# Engineering an antibody Fv against a Mycenaceae acyl-CoA-binding protein

Target, acyl-CoA-binding protein from Mycenaceae: MAKEKFEAATEIAKNLPRHASLKRSGDDALYLYGYYMQATAGDNNTPRPGASLKAKWDAWNSAKGTPKEKACTMYVERVVKILTAAGDPESKRYLAQIEAAK

Starting Fv, numbered sequentially along each chain: VH: QVQLVQSGAEVKKPGSSVKVSCKASGGSSFSELVSWVRQAPGQGLEWMGGIHIIFQKANYAQKFQGRVTITADESSAYMELSSLRSEDTAVYYCATPDEDDTWNTPAYWGQGTLVTVSS VL: DIQMTQSPSTLSASVGDRVTITCRASQNISSYLAWYQQKPGKAPNLLIYKASTLQTGVPSRFSGSGSGTEFTLTISSLQPDDLATYYCQQNKNLYTFGQGTKVEVK

Co-folded model of the target and the binder:
């Protein structure tokens, strides 16, 4: 289901910065952050911070209005896109892990 | 990289409250989390709670639930502990992780603030 | 709450010795484990995070291992500067420190 696949994808995403064959862009990182926050906390109704925190806040705010279940799907689809583009054996194992999640 | 500067030492009476401040210096900011950790004399480290600055949600260790309030923005954080007792005598530290969004391990620590609770 | 238990509480060793400190979690914390060094009068200093990743600037004689419930900090050859108290800390669910291990000169 979407929740189980989302949980698997979030665990996999924590390993993406360490994965030598993956080049995770700043846009991917912010997209995943925004939909993670939308999926887990819902709409952003907080004050916008200054300094380096603006970008993360803006990413979450841009997901505003997305139902939590759909936010899970958006997150999972982006992780799958990143892994599919990488295409190496480790990424293929991660893809199988997401697909098998109940 | 970020330097955290805390408010000065305080001496308090039992039953009162204390509010300790922590500021990111030099135009820097915290990452998205700030933690508060205390250490009584001769004792180990004890996590009290922390706040997620973007979400504006604080979480507290069960032991301090109801007595501690943590607030923050990107450059200033505050911890208030109420109904003080002599066992609250400790050094209080603030800490923030690197901007690594994966693991949220406290990496940069303030210098500590001694709070002494005595009659 | 996840409880963290360190052993030993105090460890006496000579300069040059290999030192091993263990930390046990009350439940599976995957690799959400950090090690800190603290000297008297100073804030804790992060040594290792993600169970085995060395923080920038930390000497390579420090290493961490383990996952799940049992973790080890190793100092391959103890130096005088390494005399301190060491704490493990989990951050799988909130944050909890171990009680600390004081390393003393024999």
């Amino acid at each position: 289901m979407a929740k189980e696949k989302f949980e698997a994808a979030t665990e996999i995403a924590k390993n993406l910065p360490r994965h030598a064959s993956l080049k995770r862009s700043g846009d991917d990182a912010l997209y995943l952050y925004g939909y993670y926050m939308q999926a887990t906390a819902g709409d952003n109704n907080t004050p916008r911070p200054g300094a380096s925190l603006k970008a993360k806040w803006d990413a979450w705010n841009s997901a505003k209005g997305t139902p939590k279940e759909k936010a899970c799907t958006m997150y999972v689809e982006r992780v799958v896109k990143i892994l599919t583009a990488a295409g190496d054996p480790e990424s293929k194992r991660y893809l199988a892990q997401i697909e098998a999640a109940k | 990289q970020v330097q955290l500067v805390q408010s000065g030492a305080e001496v308090k009476k039992p039953g009162s409250s204390v509010k300790v401040s922590c500021k990111a210096s030099g135009g820097s900011s915290f990452s998205e989390l700030v933690s508060w950790v205390r250490q009584a004399p001769g004792q180990g480290l004890e996590w009290m709670g922390g706040i997620h600055i973007i979400f504006q949600k604080a979480n507290y260790a069960q032991k301090f639930q109801g007595r501690v309030t943590i607030t923050a923005d990107e450059s200033s954080a505050y911890m208030e502990l109420s109904s003080l007792r002599s066992e609250d005598t400790a050094v209080y530290y603030c800490a923030t992780p690197d901007e690594d969004d994966t693991w949220n391990t406290p990496a940069y620590w303030g210098q500590g603030t001694l709070v002494t609770v005595s009659s | 709450d996840i409880q963290m238990t360190q052993s030993p509480s105090t460890l006496s060793a000579s300069v040059g010795d290999r030192v091993t400190i263990t930390c046990r979690a009350s439940q599976n914390i995957s690799s959400y484990l950090a090690w800190y060094q603290q000297k008297p009068g100073k804030a804790p200093n992060l040594l290792i995070y993600k169970a085995s990743t060395l923080q920038t600037g930390v000497p390579s004689r420090f290493s961490g291992s383990g996952s799940g419930t049992e973790f080890t900090l190793t100092i391959s050859s103890l130096q005088p500067d390494d005399l301190a108290t060491y704490y493990c800390q989990q951050n799988k669910n909130l944050y909890t420190f171990g009680q600390g291990t004081k390393v003393e000169v024999k």

All structures and shifts in binding are computed predictions, with no measurement to confirm them.

## 1. Heavy-chain S31G, H52R and T102V

With the starting Fv as the template, heavy-chain S31G, H52R and T102V leave predicted binding about the same. In CDR-H3, valine rests against target K14 just as the similarly shaped threonine does. Heavy-chain positions 31 and 52 only graze the target, before and after. The template stays.

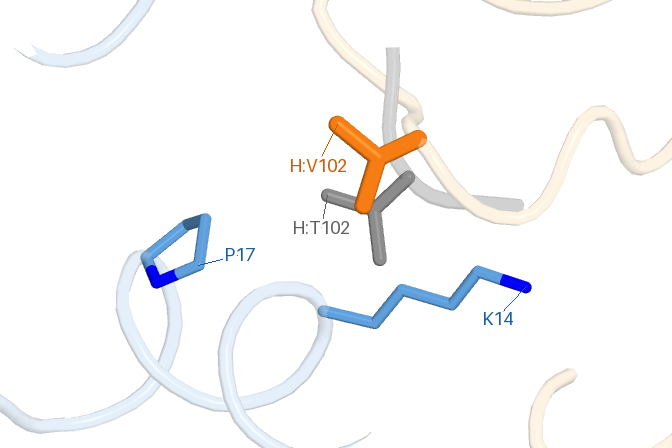
Heavy-chain T102V beside target K14 and P17, with the old side chain gray, the new one orange and target residues blue. Only one of the repeated predictions is pictured each time, with dashes for its possible hydrogen bonds; the text goes by what most predictions agree on, which may be fewer bonds.

## 2. Heavy-chain I53Y, light-chain K50D

Heavy-chain I53Y with light-chain K50D is predicted to weaken binding greatly. In the template, the isoleucine contacts target L53, and the lysine lies against target R18 despite their like charges. Aspartate might seem a better partner for arginine, but the candidate cannot be placed reliably, leaving the cause unresolved.

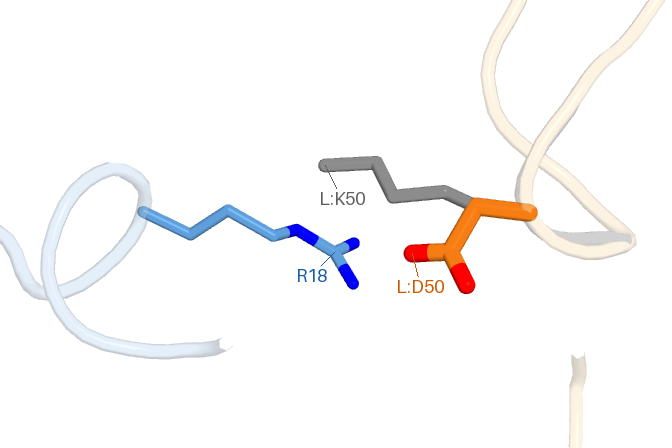
Light-chain K50D near target R18, overlaid on the template's pose.

## 3. Heavy-chain I54Y, light-chain K50Y

A candidate carrying heavy-chain I54Y and light-chain K50Y is predicted to bind far worse. The template's CDR-H2 isoleucine nestles among target Y33, L53, K56, W57 and W60. Tyrosine may be too bulky for this largely hydrophobic pocket, although the new pose is uncertain and either change could be responsible.

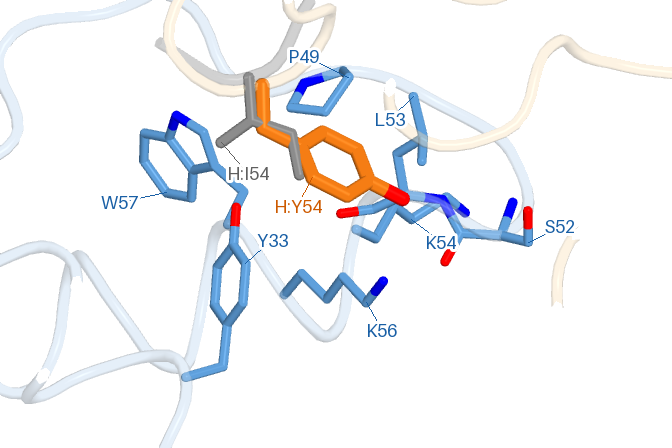
Heavy-chain I54Y among target Y33, L53, K56 and W57, overlaid on the template's pose.

## 4. Heavy-chain S29N and T102G

With heavy-chain S29N and T102G, predicted binding is much weaker. The original serine hydrogen-bonds to target S52, and the threonine leans on target K14. No dependable pose emerges, but asparagine could disturb the bond's geometry, while glycine removes a side chain and may loosen CDR-H3.

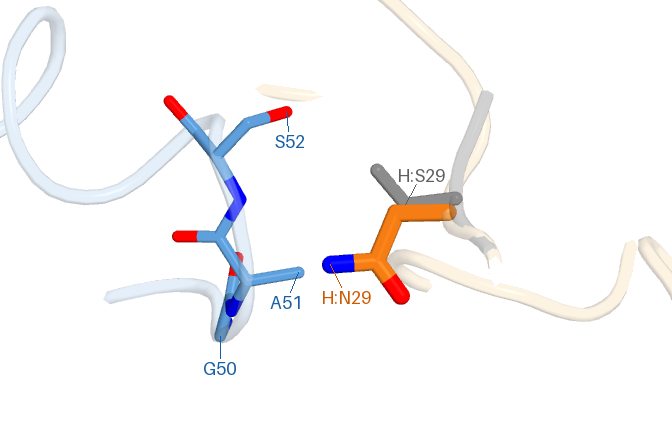
Heavy-chain S29N near target G50, A51 and S52, overlaid on the template's pose.

## 5. Heavy-chain E32D and T102W, light-chain S30L

Together, heavy-chain E32D and T102W and light-chain S30L are predicted to diminish binding. The shorter aspartate keeps its hydrogen bond to target Y33 but loses the salt bridge to target K56, and heavy-chain E99 loses its bond to target S52. Tryptophan adds packing against target A29 and L32, apparently too little to compensate. The new leucine makes no lasting contact.

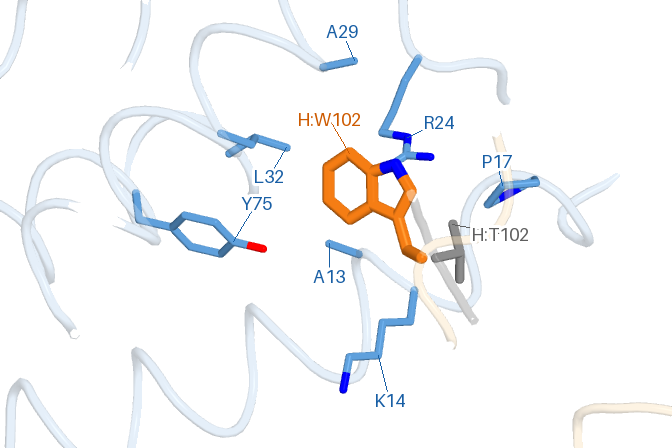
Heavy-chain T102W with target K14, A29 and L32.

## 6. Heavy-chain F30S and I54T

Heavy-chain F30S and I54T are predicted to weaken binding sharply. The phenylalanine only brushes target L53, though it could support CDR-H1's shape. Threonine would put a polar hydroxyl into the isoleucine's hydrophobic pocket. Without a trustworthy pose, both explanations remain tentative.

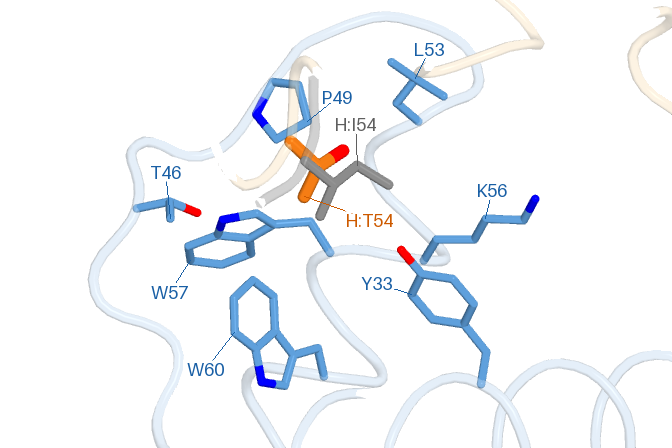
Heavy-chain I54T among target Y33, L53, W57 and W60, overlaid on the template's pose.

## 7. Heavy-chain E99D and T102V, light-chain N93P

Applied to the still unchanged template, heavy-chain E99D and T102V with light-chain N93P are predicted to boost binding. The contacts do not explain why. Aspartate gives up glutamate's hydrogen bond to target S52, valine stays against target K14, and light-chain position 93 has no stable contact either way. This candidate becomes the template.

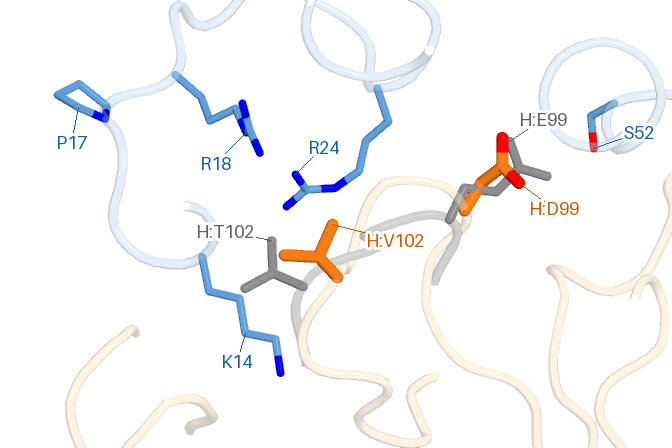
Heavy-chain T102V and E99D with target K14, P17 and S52.

## 8. Heavy-chain D100E, light-chain Y32M

Predicted binding is far weaker after heavy-chain D100E and light-chain Y32M. In the template, the aspartate has no consistent target partner, whereas the CDR-L1 tyrosine hydrogen-bonds to target E11 and K14. Losing its hydroxyl is a plausible cause, but the candidate's placement is too uncertain to tell.

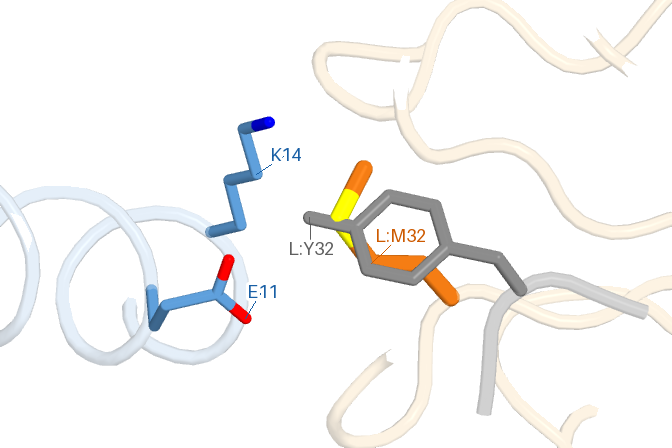
Light-chain Y32M beside target E11 and K14.

## 9. Heavy-chain S29Q, I54F and F55Y

The candidate with heavy-chain S29Q, I54F and F55Y is predicted to bind much worse. All three enlarge contacting side chains, including the phenylalanine that covers target M37, A41 and W60. Crowding around CDR-H2 may contribute, although no reliable complex is available to show it.

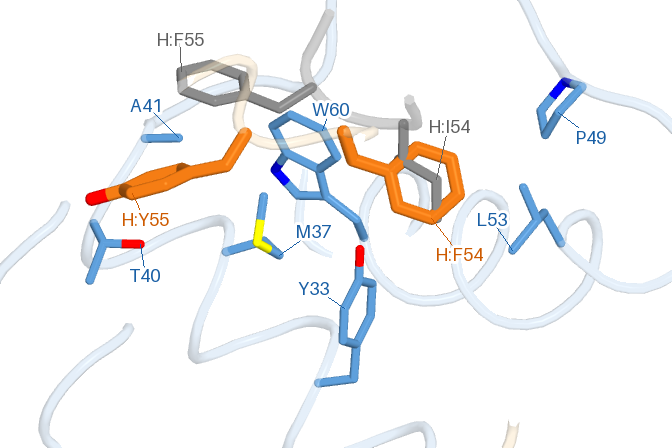
Heavy-chain I54F and F55Y with target Y33, M37, A41 and W60.

## 10. Heavy-chain F55P, D99E and V102T

Heavy-chain F55P, with the reversions D99E and V102T, is predicted to strengthen binding. Proline retains contact with target M37 and W60 but not A41. Threonine's hydroxyl allows a hydrogen bond to the target K14 backbone, and the residue also meets target P17. Light-chain Y49 gains a hydrogen bond and packing with target R18. These gains may outweigh the lost salt bridge between heavy-chain E32 and target K56. All three changes enter the template.

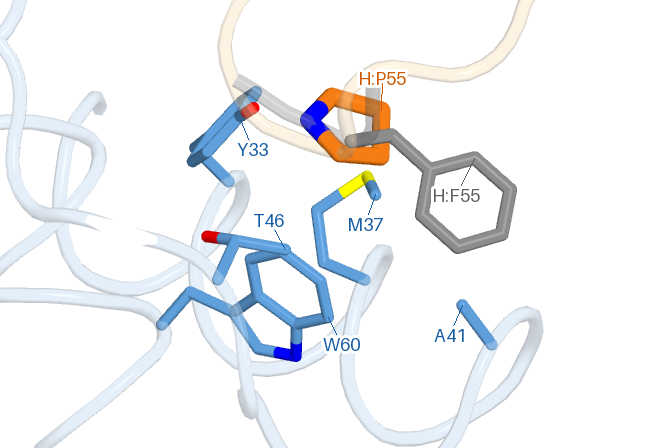
Heavy-chain F55P beside target M37, A41 and W60.

## 11. Heavy-chain S31Y and I54V, light-chain Y49I

Combining heavy-chain S31Y and I54V with light-chain Y49I is predicted to diminish binding greatly. Valine, one carbon smaller than isoleucine, no longer reaches target Y33 or K56, and the light-chain framework change gives up tyrosine's hold on target R18. The new heavy-chain tyrosine touches target S52 and hydrogen-bonds to target K56, seemingly without offsetting those losses.

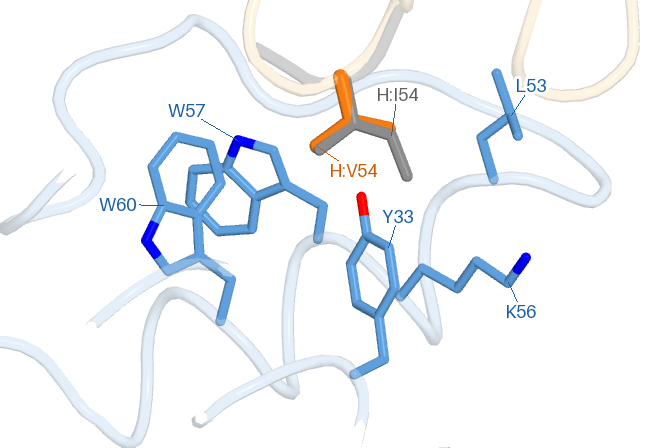
Heavy-chain I54V among target Y33, L53, K56, W57 and W60.

## 12. Heavy-chain F30L and T102S, light-chain Y32L

With heavy-chain F30L and T102S and light-chain Y32L, the Fv is predicted to bind far worse. Heavy-chain position 30 remains peripheral, and serine keeps the bond to the target K14 backbone while losing target P17. The light-chain leucine forfeits tyrosine's hydrogen bonds and packing with target E11 and K14, probably the larger cost, as candidate 8 also suggests.

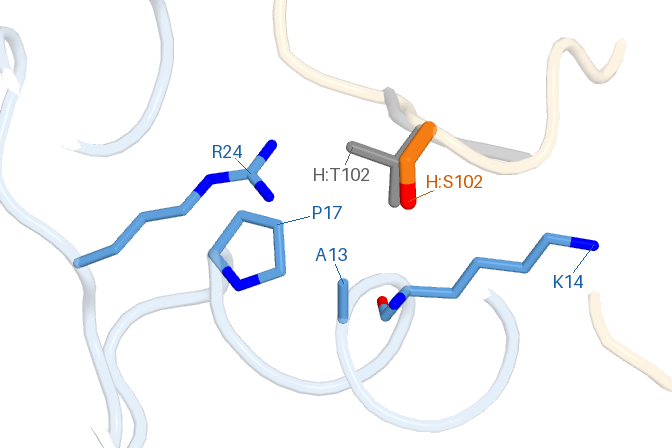
Heavy-chain T102S beside target K14 and P17.

## 13. Heavy-chain P55K and E99D

Heavy-chain P55K and E99D make predicted binding stronger. Like proline, lysine lies against target M37 and W60, presumably using its hydrocarbon stem. Aspartate forms a salt bridge with target K56, which the template's glutamate only skims. That pairing may help, though the effects are not separated. Both changes are carried forward.

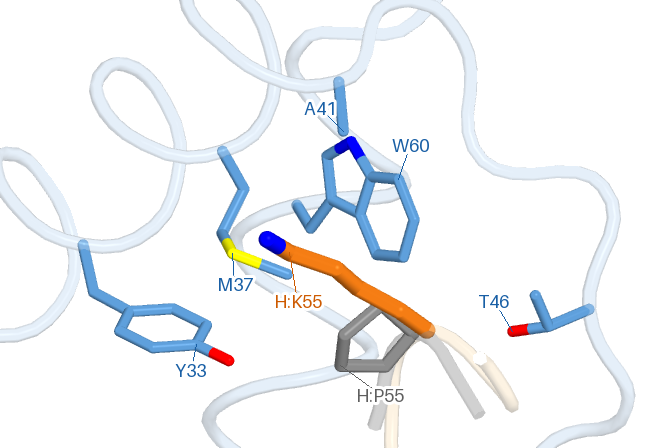
Heavy-chain P55K beside target M37 and W60.

## 14. Heavy-chain E32V and K55W, light-chain Y32P

Heavy-chain E32V and K55W with light-chain Y32P are predicted to weaken binding severely. Valine cannot replace glutamate's hydrogen bond to target Y33, nor can proline replace tyrosine's bonds to target E11 and K14. Tryptophan may also crowd target M37 and W60, but the pose is too doubtful to assign blame.

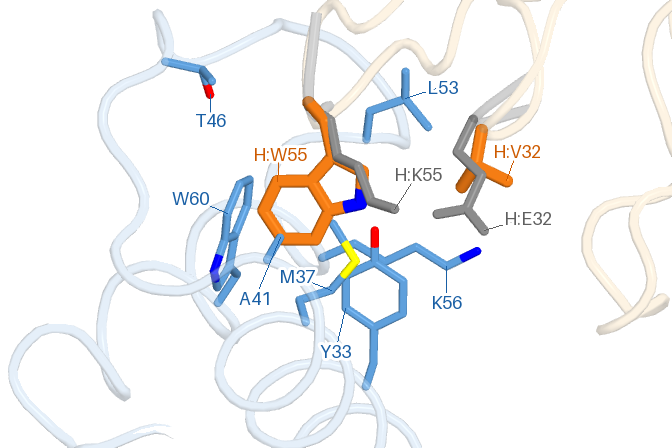
Heavy-chain K55W and E32V near target Y33, M37, K56 and W60, overlaid on the template's pose.

## 15. Heavy-chain D100N and W103K

Predicted binding is essentially unchanged by heavy-chain D100N and W103K. Lysine trades tryptophan's packing against target K14 for a hydrogen bond to target N15, while asparagine just grazes target R18. Light-chain Y32 loses its bond to target K14, and light-chain Y49 releases target R18. Gains and losses may balance, and the template is kept.

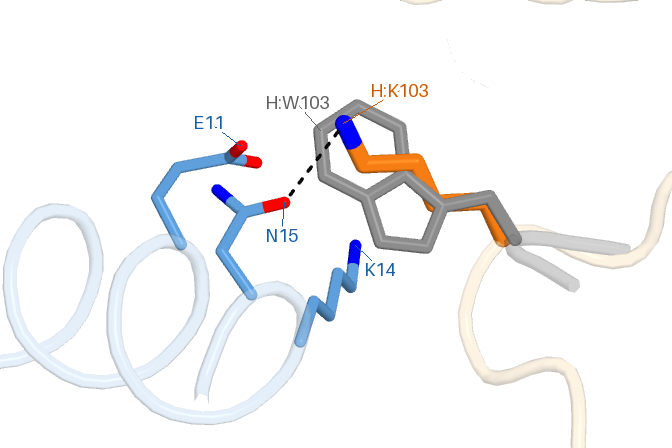
Heavy-chain W103K with target E11, K14 and N15.

## 16. Heavy-chain D99E, light-chain S31N and P93S

A candidate with heavy-chain D99E and light-chain S31N and P93S is predicted to bind about as well as the template. Glutamate exchanges the salt bridge to target K56 for a hydrogen bond to target S52, suggesting that either acid can serve. Neither light-chain position steadily engages the target. The changes are not retained.

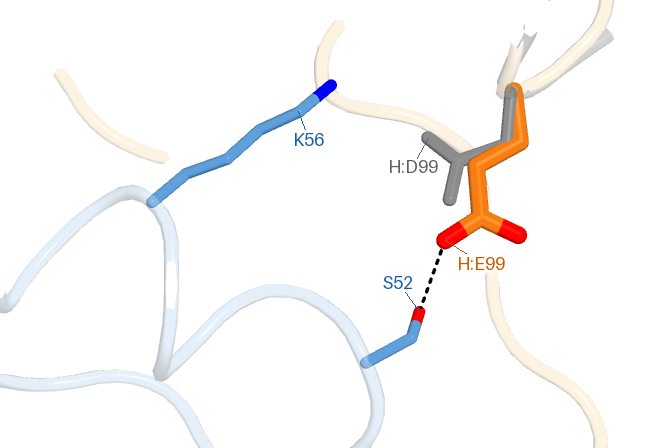
Heavy-chain D99E beside target S52 and K56.

## What the predictions favor

Candidate 13 is the best design and is predicted to bind far better than the starting Fv. Its net changes are heavy-chain F55K and E99D and light-chain N93P.

Final sequence: VH: QVQLVQSGAEVKKPGSSVKVSCKASGGSSFSELVSWVRQAPGQGLEWMGGIHIIKQKANYAQKFQGRVTITADESSAYMELSSLRSEDTAVYYCATPDDDDTWNTPAYWGQGTLVTVSS VL: DIQMTQSPSTLSASVGDRVTITCRASQNISSYLAWYQQKPGKAPNLLIYKASTLQTGVPSRFSGSGSGTEFTLTISSLQPDDLATYYCQQNKPLYTFGQGTKVEVK

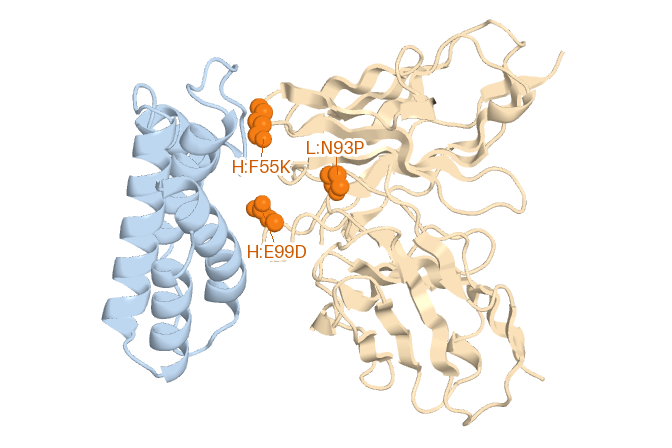
The final complex, with the target pale blue, the Fv pale orange and side chains that differ from the start as orange spheres.

Because every candidate combines changes, preferences at single positions are inferences. The predictions favor isoleucine at heavy-chain position 54, filling the pocket of target Y33, L53, K56, W57 and W60, with heavy-chain I53 alongside. Heavy-chain position 55 is more permissive: phenylalanine, proline and lysine all offer nonpolar surface to target M37 and W60.

Around this core, the models favor polar partners: heavy-chain S29 for target S52, heavy-chain E32 for target Y33, and an acid at heavy-chain position 99 near target K56. Light-chain Y32 supplies a hydroxyl for target E11 and K14, and light-chain Y49 does likewise for target R18, although candidate 15 tolerates losing that contact. Threonine or valine suits heavy-chain position 102.

The clearest things to avoid are aromatic, smaller or polar replacements for heavy-chain I54 and nonpolar replacements for light-chain Y32. Every candidate containing one is predicted to bind far worse.